Editing a minibinder against oleandomycin glycosyltransferase

The starting design is a 68-residue minibinder that lays two helices against oleandomycin glycosyltransferase from Micrococcales. All structures and binding effects here are computed, not measured, and may be mistaken.

Target sequence, possibly one domain of the enzyme: MRDWIDAGGDPIVYVSLGSFLSVRGDVLARIAAALRDLDVRVALATGSTDRAELGDIPSDWLVRPFLPQVTLLAHADLAVTHGGNNSVTEAATAGVPMLVLPLSTDQFAGAAALEDAGLGIALAPNVATVTELRQAAKLLLNPSGAQRAGLDAIAASLTRSPGPQRAYQALAGGIRPEQAAR

Starting design: SLKEEIKKLEKEEERLHKIYIKLAKEMKKNINSGNLEKLIEIDEKMESVIFQGQVAVEKIENLKDEMQ

The two are predicted to dock like this:
Amino acid sequence: MRDWIDAGGDPIVYVSLGSFLSVRGDVLARIAAALRDLDVRVALATGSTDRAELGDIPSDWLVRPFLPQVTLLAHADLAVTHGGNNSVTEAATAGVPMLVLPLSTDQFAGAAALEDAGLGIALAPNVATVTELRQAAKLLLNPSGAQRAGLDAIAASLTRSPGPQRAYQALAGGIRPEQAAR
Amino acid sequence: SLKEEIKKLEKEEERLHKIYIKLAKEMKKNINSGNLEKLIEIDEKMESVIFQGQVAVEKIENLKDEMQ
């Protein structure tokens, strides 16, 4: 792991889409296609998706069913996520901007809060094109000074008061995402 | 030893991956059923397995770093 993290100077993108997207290898494949043409190093958690479903994957990408999310986010420049509480909290704690692909109503509301705070971009996973995904990734890999300051402020707040549900309160000044129908 | 603990965690990761694949098949079988309570139950189990898998691989990487 550390050898891979240290192997290059290009930005690191961490991709993990959670349980609902485990039956949507097509979404993961579009993300892989979007990132393949960028000068980035990708760590991609496949979950239950067969690697063959992803199309052409560069040999220098880190592709595994499970990845050490906390360690990778500490070195990541972008996180691609479905918007689950653990992933959002950990990415925000690490000061990492997020490309969010929400599938449930509460994930969509949380993604809107991230956008309003300047911490991410939300795209609809069912209709987002490879071009739209790539453009969003490019924007997030180059945050403005104001976006960088917002990311740092949230990261500092979460570091003082760790907890998975704390992230949504800190990101939105009290906006609380509706829990997925669990 | 560190090597023994890594092997134990690698077996746990493999066990978790097999469980995850089984749950994903169950999700796919039920995704169009209209049984929302069943889908939520499967999703909660899958999220738990994802989290446990992430924790297991995090521990493996930390132990490997200590061996260097």

On binder helix 1, L16 and H17 rest on target F66 and P65, Y20 on target S22, G47 and S48, and M27 on target F20 and V23. Helix 2 runs from target S19, which binder D43 hydrogen-bonds, past target Q69 and T71, to a salt bridge between binder D65 and target R2. Each trial edits the reference, meaning the best design so far, and is compared with it.

What does H17→F + A24→L + E47→H do? Binder H17 rests on target P65, A24 grazes target V23 and S48, and E47 grazes target S19.

Prediction: Binding is weaker. The binder shifts, and F17 reaches target F66 as well as P65, while L24 and H47 make only glancing contact. Binder L16 loses target F66 and M27 loses target V23, which fresh contacts elsewhere apparently fail to offset.

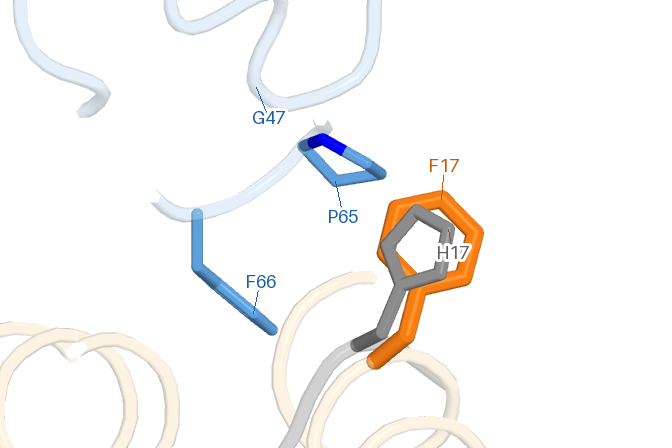
H17→F beside target G47, P65 and F66, with the old side chain gray, the new one orange and target residues blue. Only one of the repeated predictions is pictured each time, with dashes for its possible hydrogen bonds; the discussion ignores those that don't recur across predictions.

How does A24→S + K28→R + E58→P compare? Binder A24 and K28 skim target V23, while E58 lies against target P68 and hydrogen-bonds to target T71.

Prediction: The variant is expected to be a much weaker binder, and it cannot be placed reliably. Proline may disrupt helix 2 and cannot replace the bonds to target T71, though the other edits could contribute.

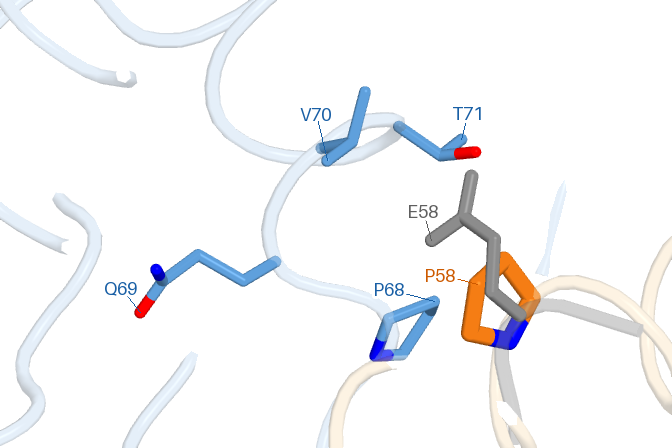
E58→P near target P68, Q69, V70 and T71, with the variant laid onto the earlier design's pose.

What about A24→K + I40→K + E47→F? Binder A24 and E47 sit at the fringe of the interface, and I40 has no lasting contact with the target.

Prediction: Affinity falls sharply, and no dependable binding position emerges. Bulkier side chains at 24 and 47 might crowd the interface, but the old contacts do little to explain the loss.

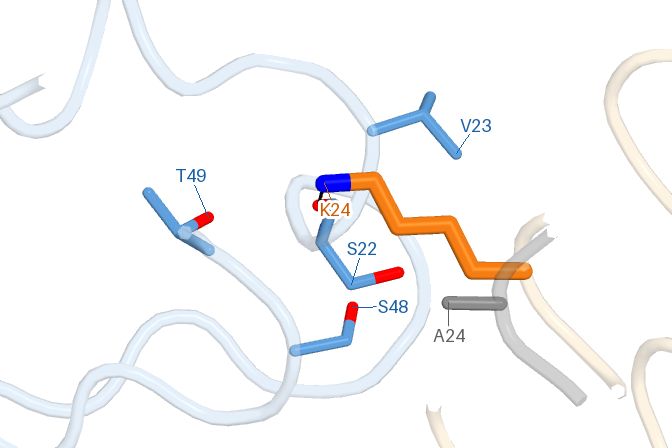
A24→K near target S22, V23, S48 and T49.

What follows from E13→R + L16→P + E47→A? Binder L16 leans on target F66, E13 brushes the same ring, and E47 brushes target S19.

Prediction: Binding is far weaker, with the binder's placement uncertain. Proline lacks the backbone NH that a helix needs, so damage to helix 1 is plausible, although it is not tested separately.

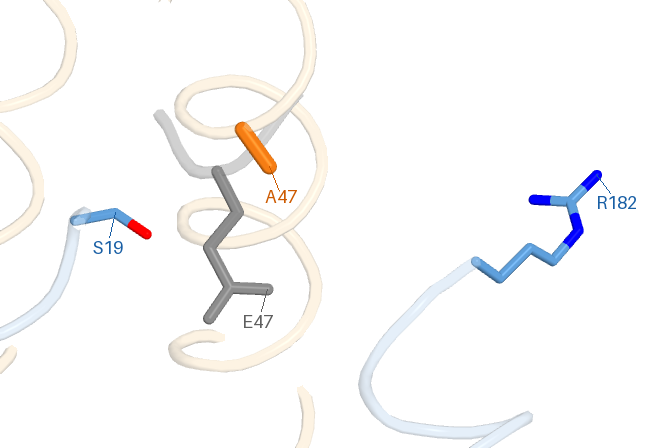
E47→A near target S19 and R182.

What does H17→F do alone? The histidine, on binder helix 1, lies against target P65.

Prediction: Affinity falls. F17 adds contact with target F66, but binder L16 loses that ring and Y20 loses target S22. The phenylalanine seems to gain its contact at its neighbors' expense, and it cannot hydrogen-bond as histidine can.

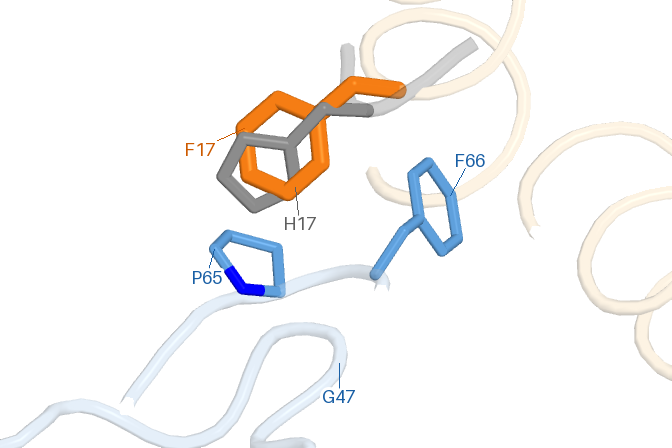
H17→F beside target G47, P65 and F66.

How does E61→V fare? Binder E61, late in helix 2, touches target M1 and P68 and hydrogen-bonds to the backbone of M1.

Prediction: Binding is essentially unchanged, and the starting design remains the reference. Valine keeps both neighbors without the hydrogen bond, suggesting that nonpolar contact is enough here.

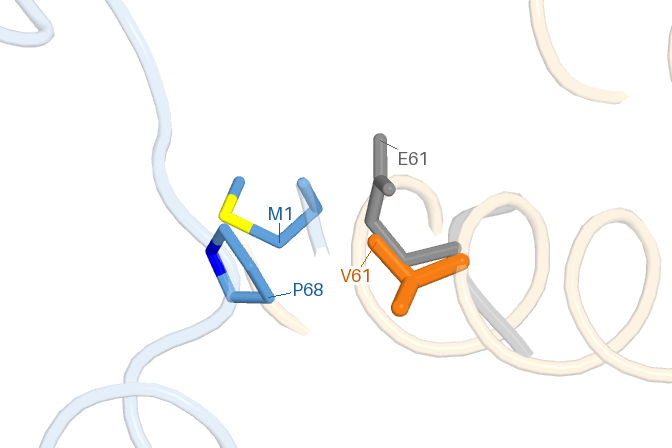
E61→V beside target M1 and P68.

What happens with K28→R + D43→W + E44→A? Binder D43 hydrogen-bonds to target S19 and touches target F20, K28 grazes target V23, and E44 makes no regular contact.

Prediction: The variant is expected to be a weaker binder. R28 settles on target V23 and W43 on target F20, but the bond from 43 to target S19 goes. Binder M27 and I50 also lose contacts, so the large ring may fit poorly, despite a new bond from binder Y20 to the target S19 backbone.

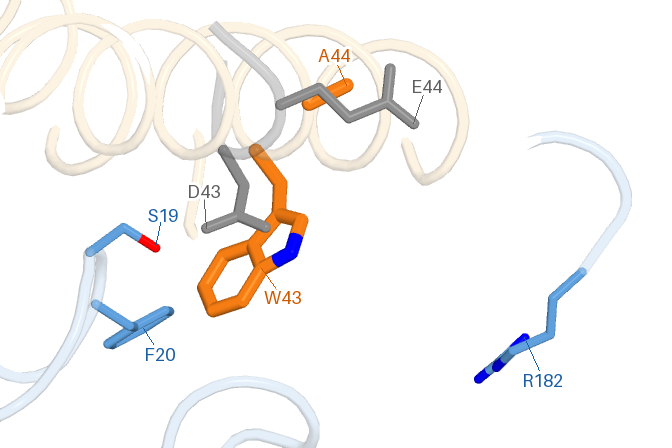
D43→W + E44→A near target S19, F20 and R182.

What is the effect of V49→I? This valine on binder helix 2 just reaches target F66.

Prediction: Affinity stays about level, and the edit is not kept. Isoleucine only skims the ring too, so its extra carbon probably buries little.

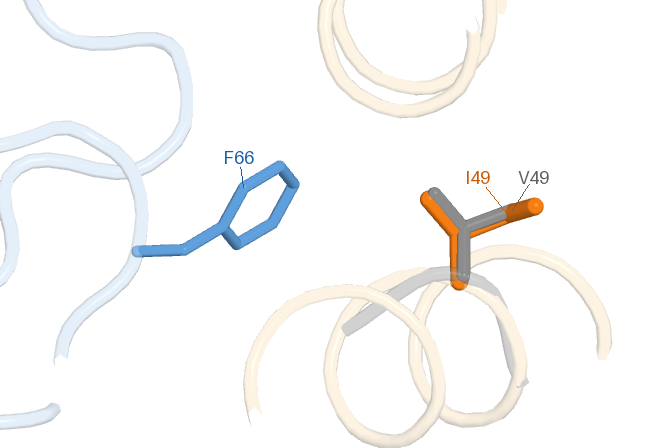
V49→I near target F66.

How does M27→F + L36→I + E47→D turn out? Binder M27 lies across target F20 and V23, L36 has no steady partner on the target, and E47 grazes target S19.

Prediction: Binding is weaker. F27 keeps target F20 but loses V23, while the other positions show little change in contact. A rigid ring may follow this surface less well than flexible methionine, though the edits are not separated.

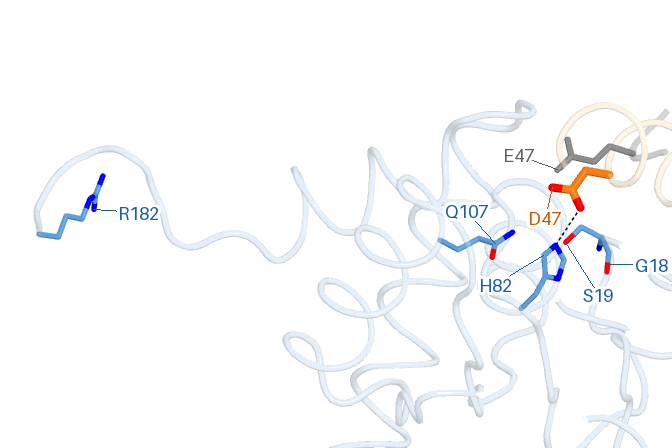
E47→D near target G18, S19, H82 and Q107.

What does Y20→F change? Binder Y20, on helix 1, sits against target S22, G47 and S48.

Prediction: Affinity rises, and this variant becomes the reference. Phenylalanine touches the same residues and differs only in lacking the hydroxyl. That polar group may be costly to bury or accommodate here.

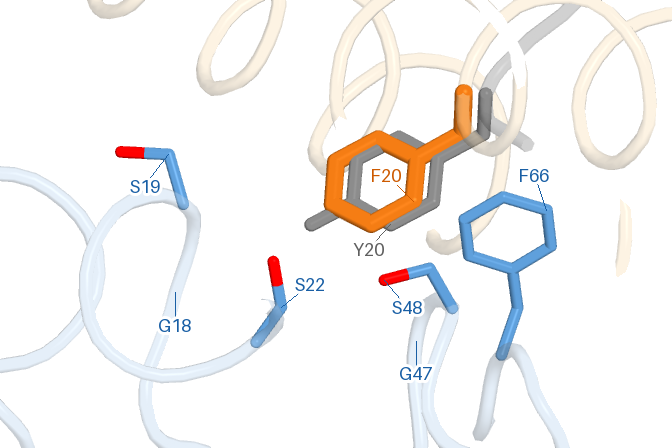
Y20→F among target G18, S19, S22, G47, S48 and F66.

What comes of H17→W + F20→T + V57→W? In the reference, binder H17 touches target P65 and bonds to the target G47 backbone. Binder F20 covers target S22, G47 and S48, and V57 nestles against target F66, L67 and P68.

Prediction: The variant is expected to be a far weaker binder, with no trustworthy pose. The tryptophans may be too large and threonine too small and polar, but their shares are unknown.

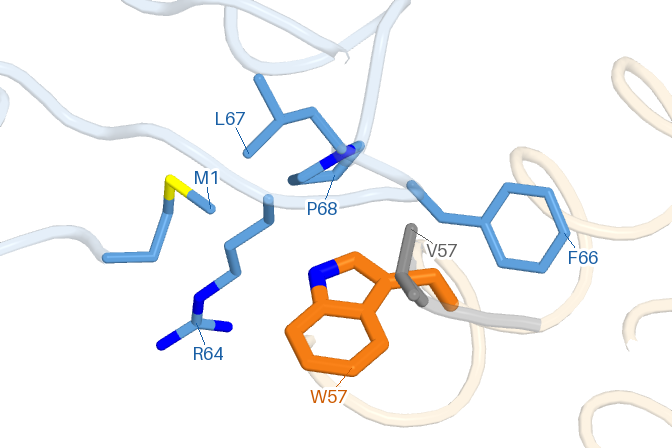
V57→W near target R64, F66, L67 and P68.

How does D43→F compare? The binder's aspartate hydrogen-bonds to target S19 and contacts target F20.

Prediction: Binding is weaker. F43 rests on target S19 without bonding to it, and binder M27 loses target V23, as it does in the tryptophan variant. This site seems to suit a polar side chain better than an aromatic one.

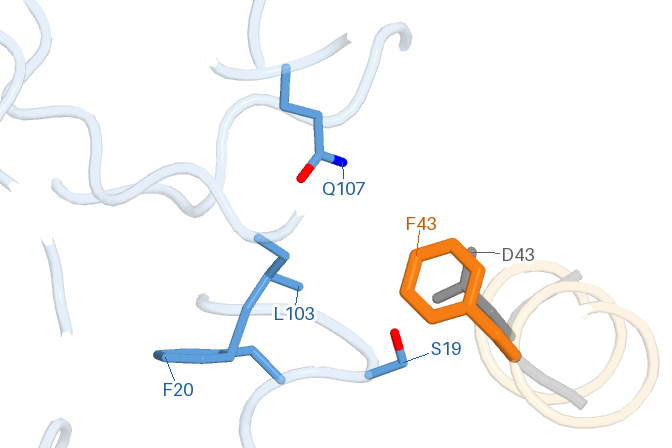
D43→F near target S19, F20, L103 and Q107.

What about L16→W + M46→Q + E58→Y? Binder L16 contacts target F66, M46 contacts target S19, and E58 touches target P68 while hydrogen-bonding to target T71.

Prediction: Affinity falls steeply. W16 keeps target F66, Q46 adds a bond to target S22, and binder E61 trades target P68 for a salt bridge with target R64. Y58 keeps target P68 but loses T71, a possible cause that this trial does not isolate.

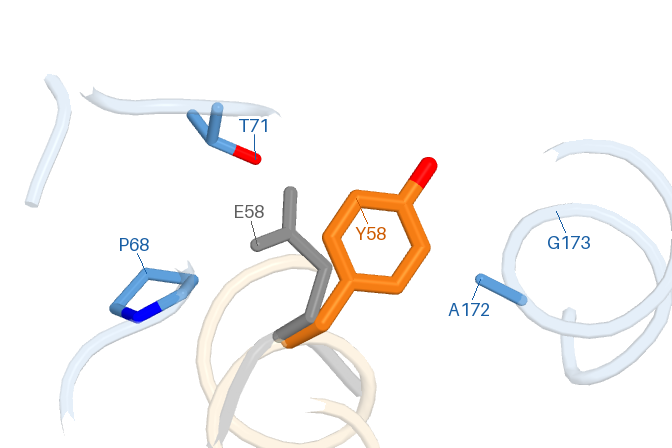
E58→Y near target P68 and T71, with the old binder laid onto the new pose.

What does F20→L + D43→E + E61→Q do? Binder F20 meets target S22, G47 and S48, D43 meets target S19 and F20, and E61 meets target M1 and P68.

Prediction: The variant is expected to be a stronger binder, and all three edits carry forward. L20 exchanges target S22 for F66, a ring that binder E13 now contacts too. E43 lightly touches target S19, S104 and Q107, and Q61 keeps only target M1. More nonpolar contact around target F66 may be the reason, but no single edit can be credited.

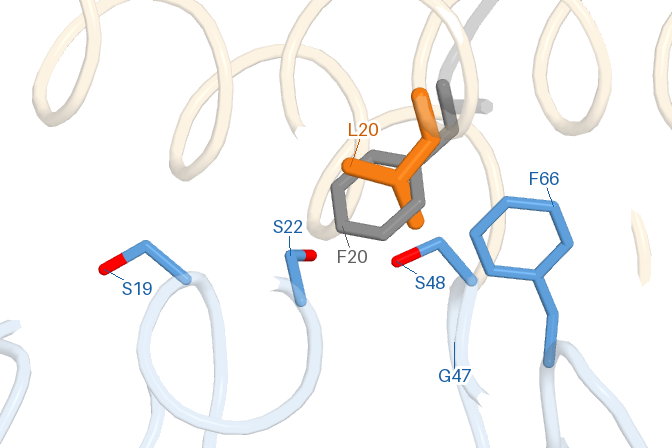
F20→L among target S19, S22, G47, S48 and F66.

How does L20→Y + E43→L + F51→A fare? Binder L20 lies against target G47, S48 and F66, E43 skims target S19, S104 and Q107, and F51 rests on target N86.

Prediction: Binding is much weaker. Y20 bonds to the target G18 backbone and L43 meets target S19, but A51 loses its hold on the target. Binder positions 17 and 20 both give up target F66, so lost packing probably outweighs the new bond.

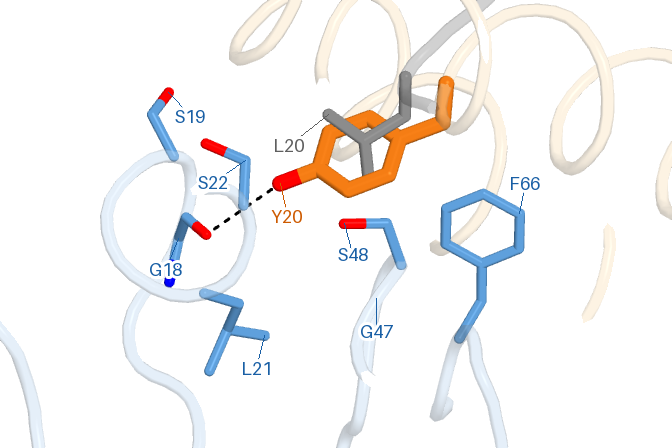
L20→Y among target G18, S19, S22, G47, S48 and F66.

What does L20→Y do alone? The binder's leucine sits between target G47, S48 and F66.

Prediction: Affinity falls sharply, so this edit alone is enough for a large loss. Tyrosine hydrogen-bonds to target S22 and the G18 backbone but leaves F66. Farther away, binder F51 loses target N86 and E58 loses target V70. Accommodating the hydroxyl may unsettle the wider interface, consistent with the earlier predicted gain from removing it.

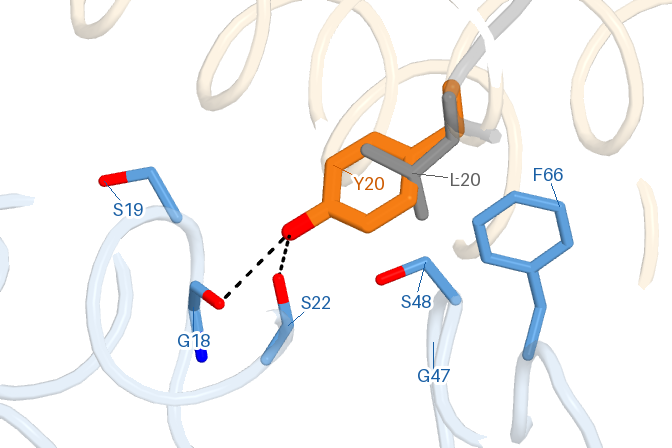
L20→Y beside target G18, S22, G47, S48 and F66.

What happens with I21→T + I40→N + Q61→M? Binder I21 rests on target S48, I40 has no consistent target contact, and Q61 touches target M1.

Prediction: Binding is stronger, and this variant becomes the reference. M61 spreads over target R2, P68 and T71, while T21 only grazes target S48 and N40 stays clear. Binder E58 loses packing against target V70 and T71. Methionine may reach surface that the shorter valine could not, though the other edits may share in the gain.

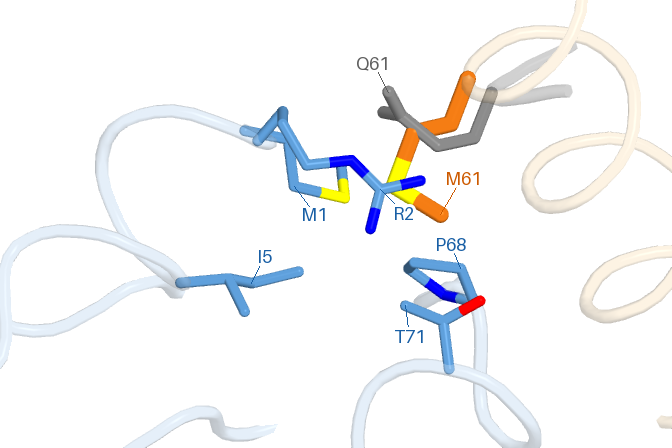
Q61→M among target M1, R2, I5, P68 and T71.

What follows from H17→A + F51→V + E58→P? Binder H17 bonds to the target G47 backbone and touches target P65 and F66. Binder F51 brushes target N86 and E90, and E58 contacts target P68 and bonds to target T71.

Prediction: The variant is expected to be a much weaker binder. A17 and V51 retain little or no contact, and P58 keeps only target P68. Binder E47 also loses bonds to target H82 and the S19 backbone. Lost hydrogen bonds and a proline within helix 2 could both contribute.

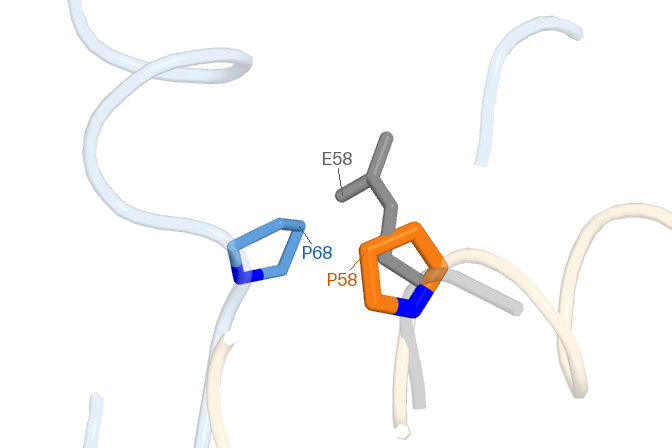
E58→P beside target P68, with the old binder laid onto the new pose.

The best design overall carries Y20→L + I21→T + I40→N + D43→E + E61→M. It is expected to be a far stronger binder than the starting design, and its interface is modelled with confidence.

Final design: SLKEEIKKLEKEEERLHKILTKLAKEMKKNINSGNLEKLNEIEEKMESVIFQGQVAVEKIMNLKDEMQ

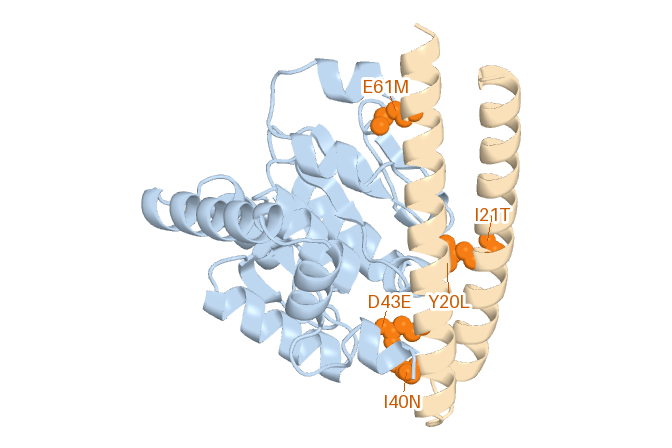
The final complex, with the target pale blue, the binder pale orange and side chains that differ from the start as orange spheres.

What does this target want from a binder? The predictions favor nonpolar packing around target F66, supplied by binder L16, L20 and V57, with E13 alongside forming a salt bridge to target R64. Position 20 gives the clearest lesson: both phenylalanine and leucine are favored over tyrosine, even where tyrosine adds hydrogen bonds. At 17, histidine is favored, combining packing with a bond to the target G47 backbone.

Along helix 2, the favored design offers polar side chains to polar partners: binder E43 to target Q107, E47 to target S19 and H82, Q54 to target Q69, E58 to target T71, and D65 to target R2. Flexible methionines at 27, 46 and 61 cover target V23, S19 and the patch around P68, respectively. Many of these residues are changed only in combination or not at all, so their individual worth is less certain.

The predictions argue against tyrosine at 20, phenylalanine at 17 and aromatic rings at 43. More tentatively, they discourage proline within either helix and edits that give up the bond from binder 58 to target T71.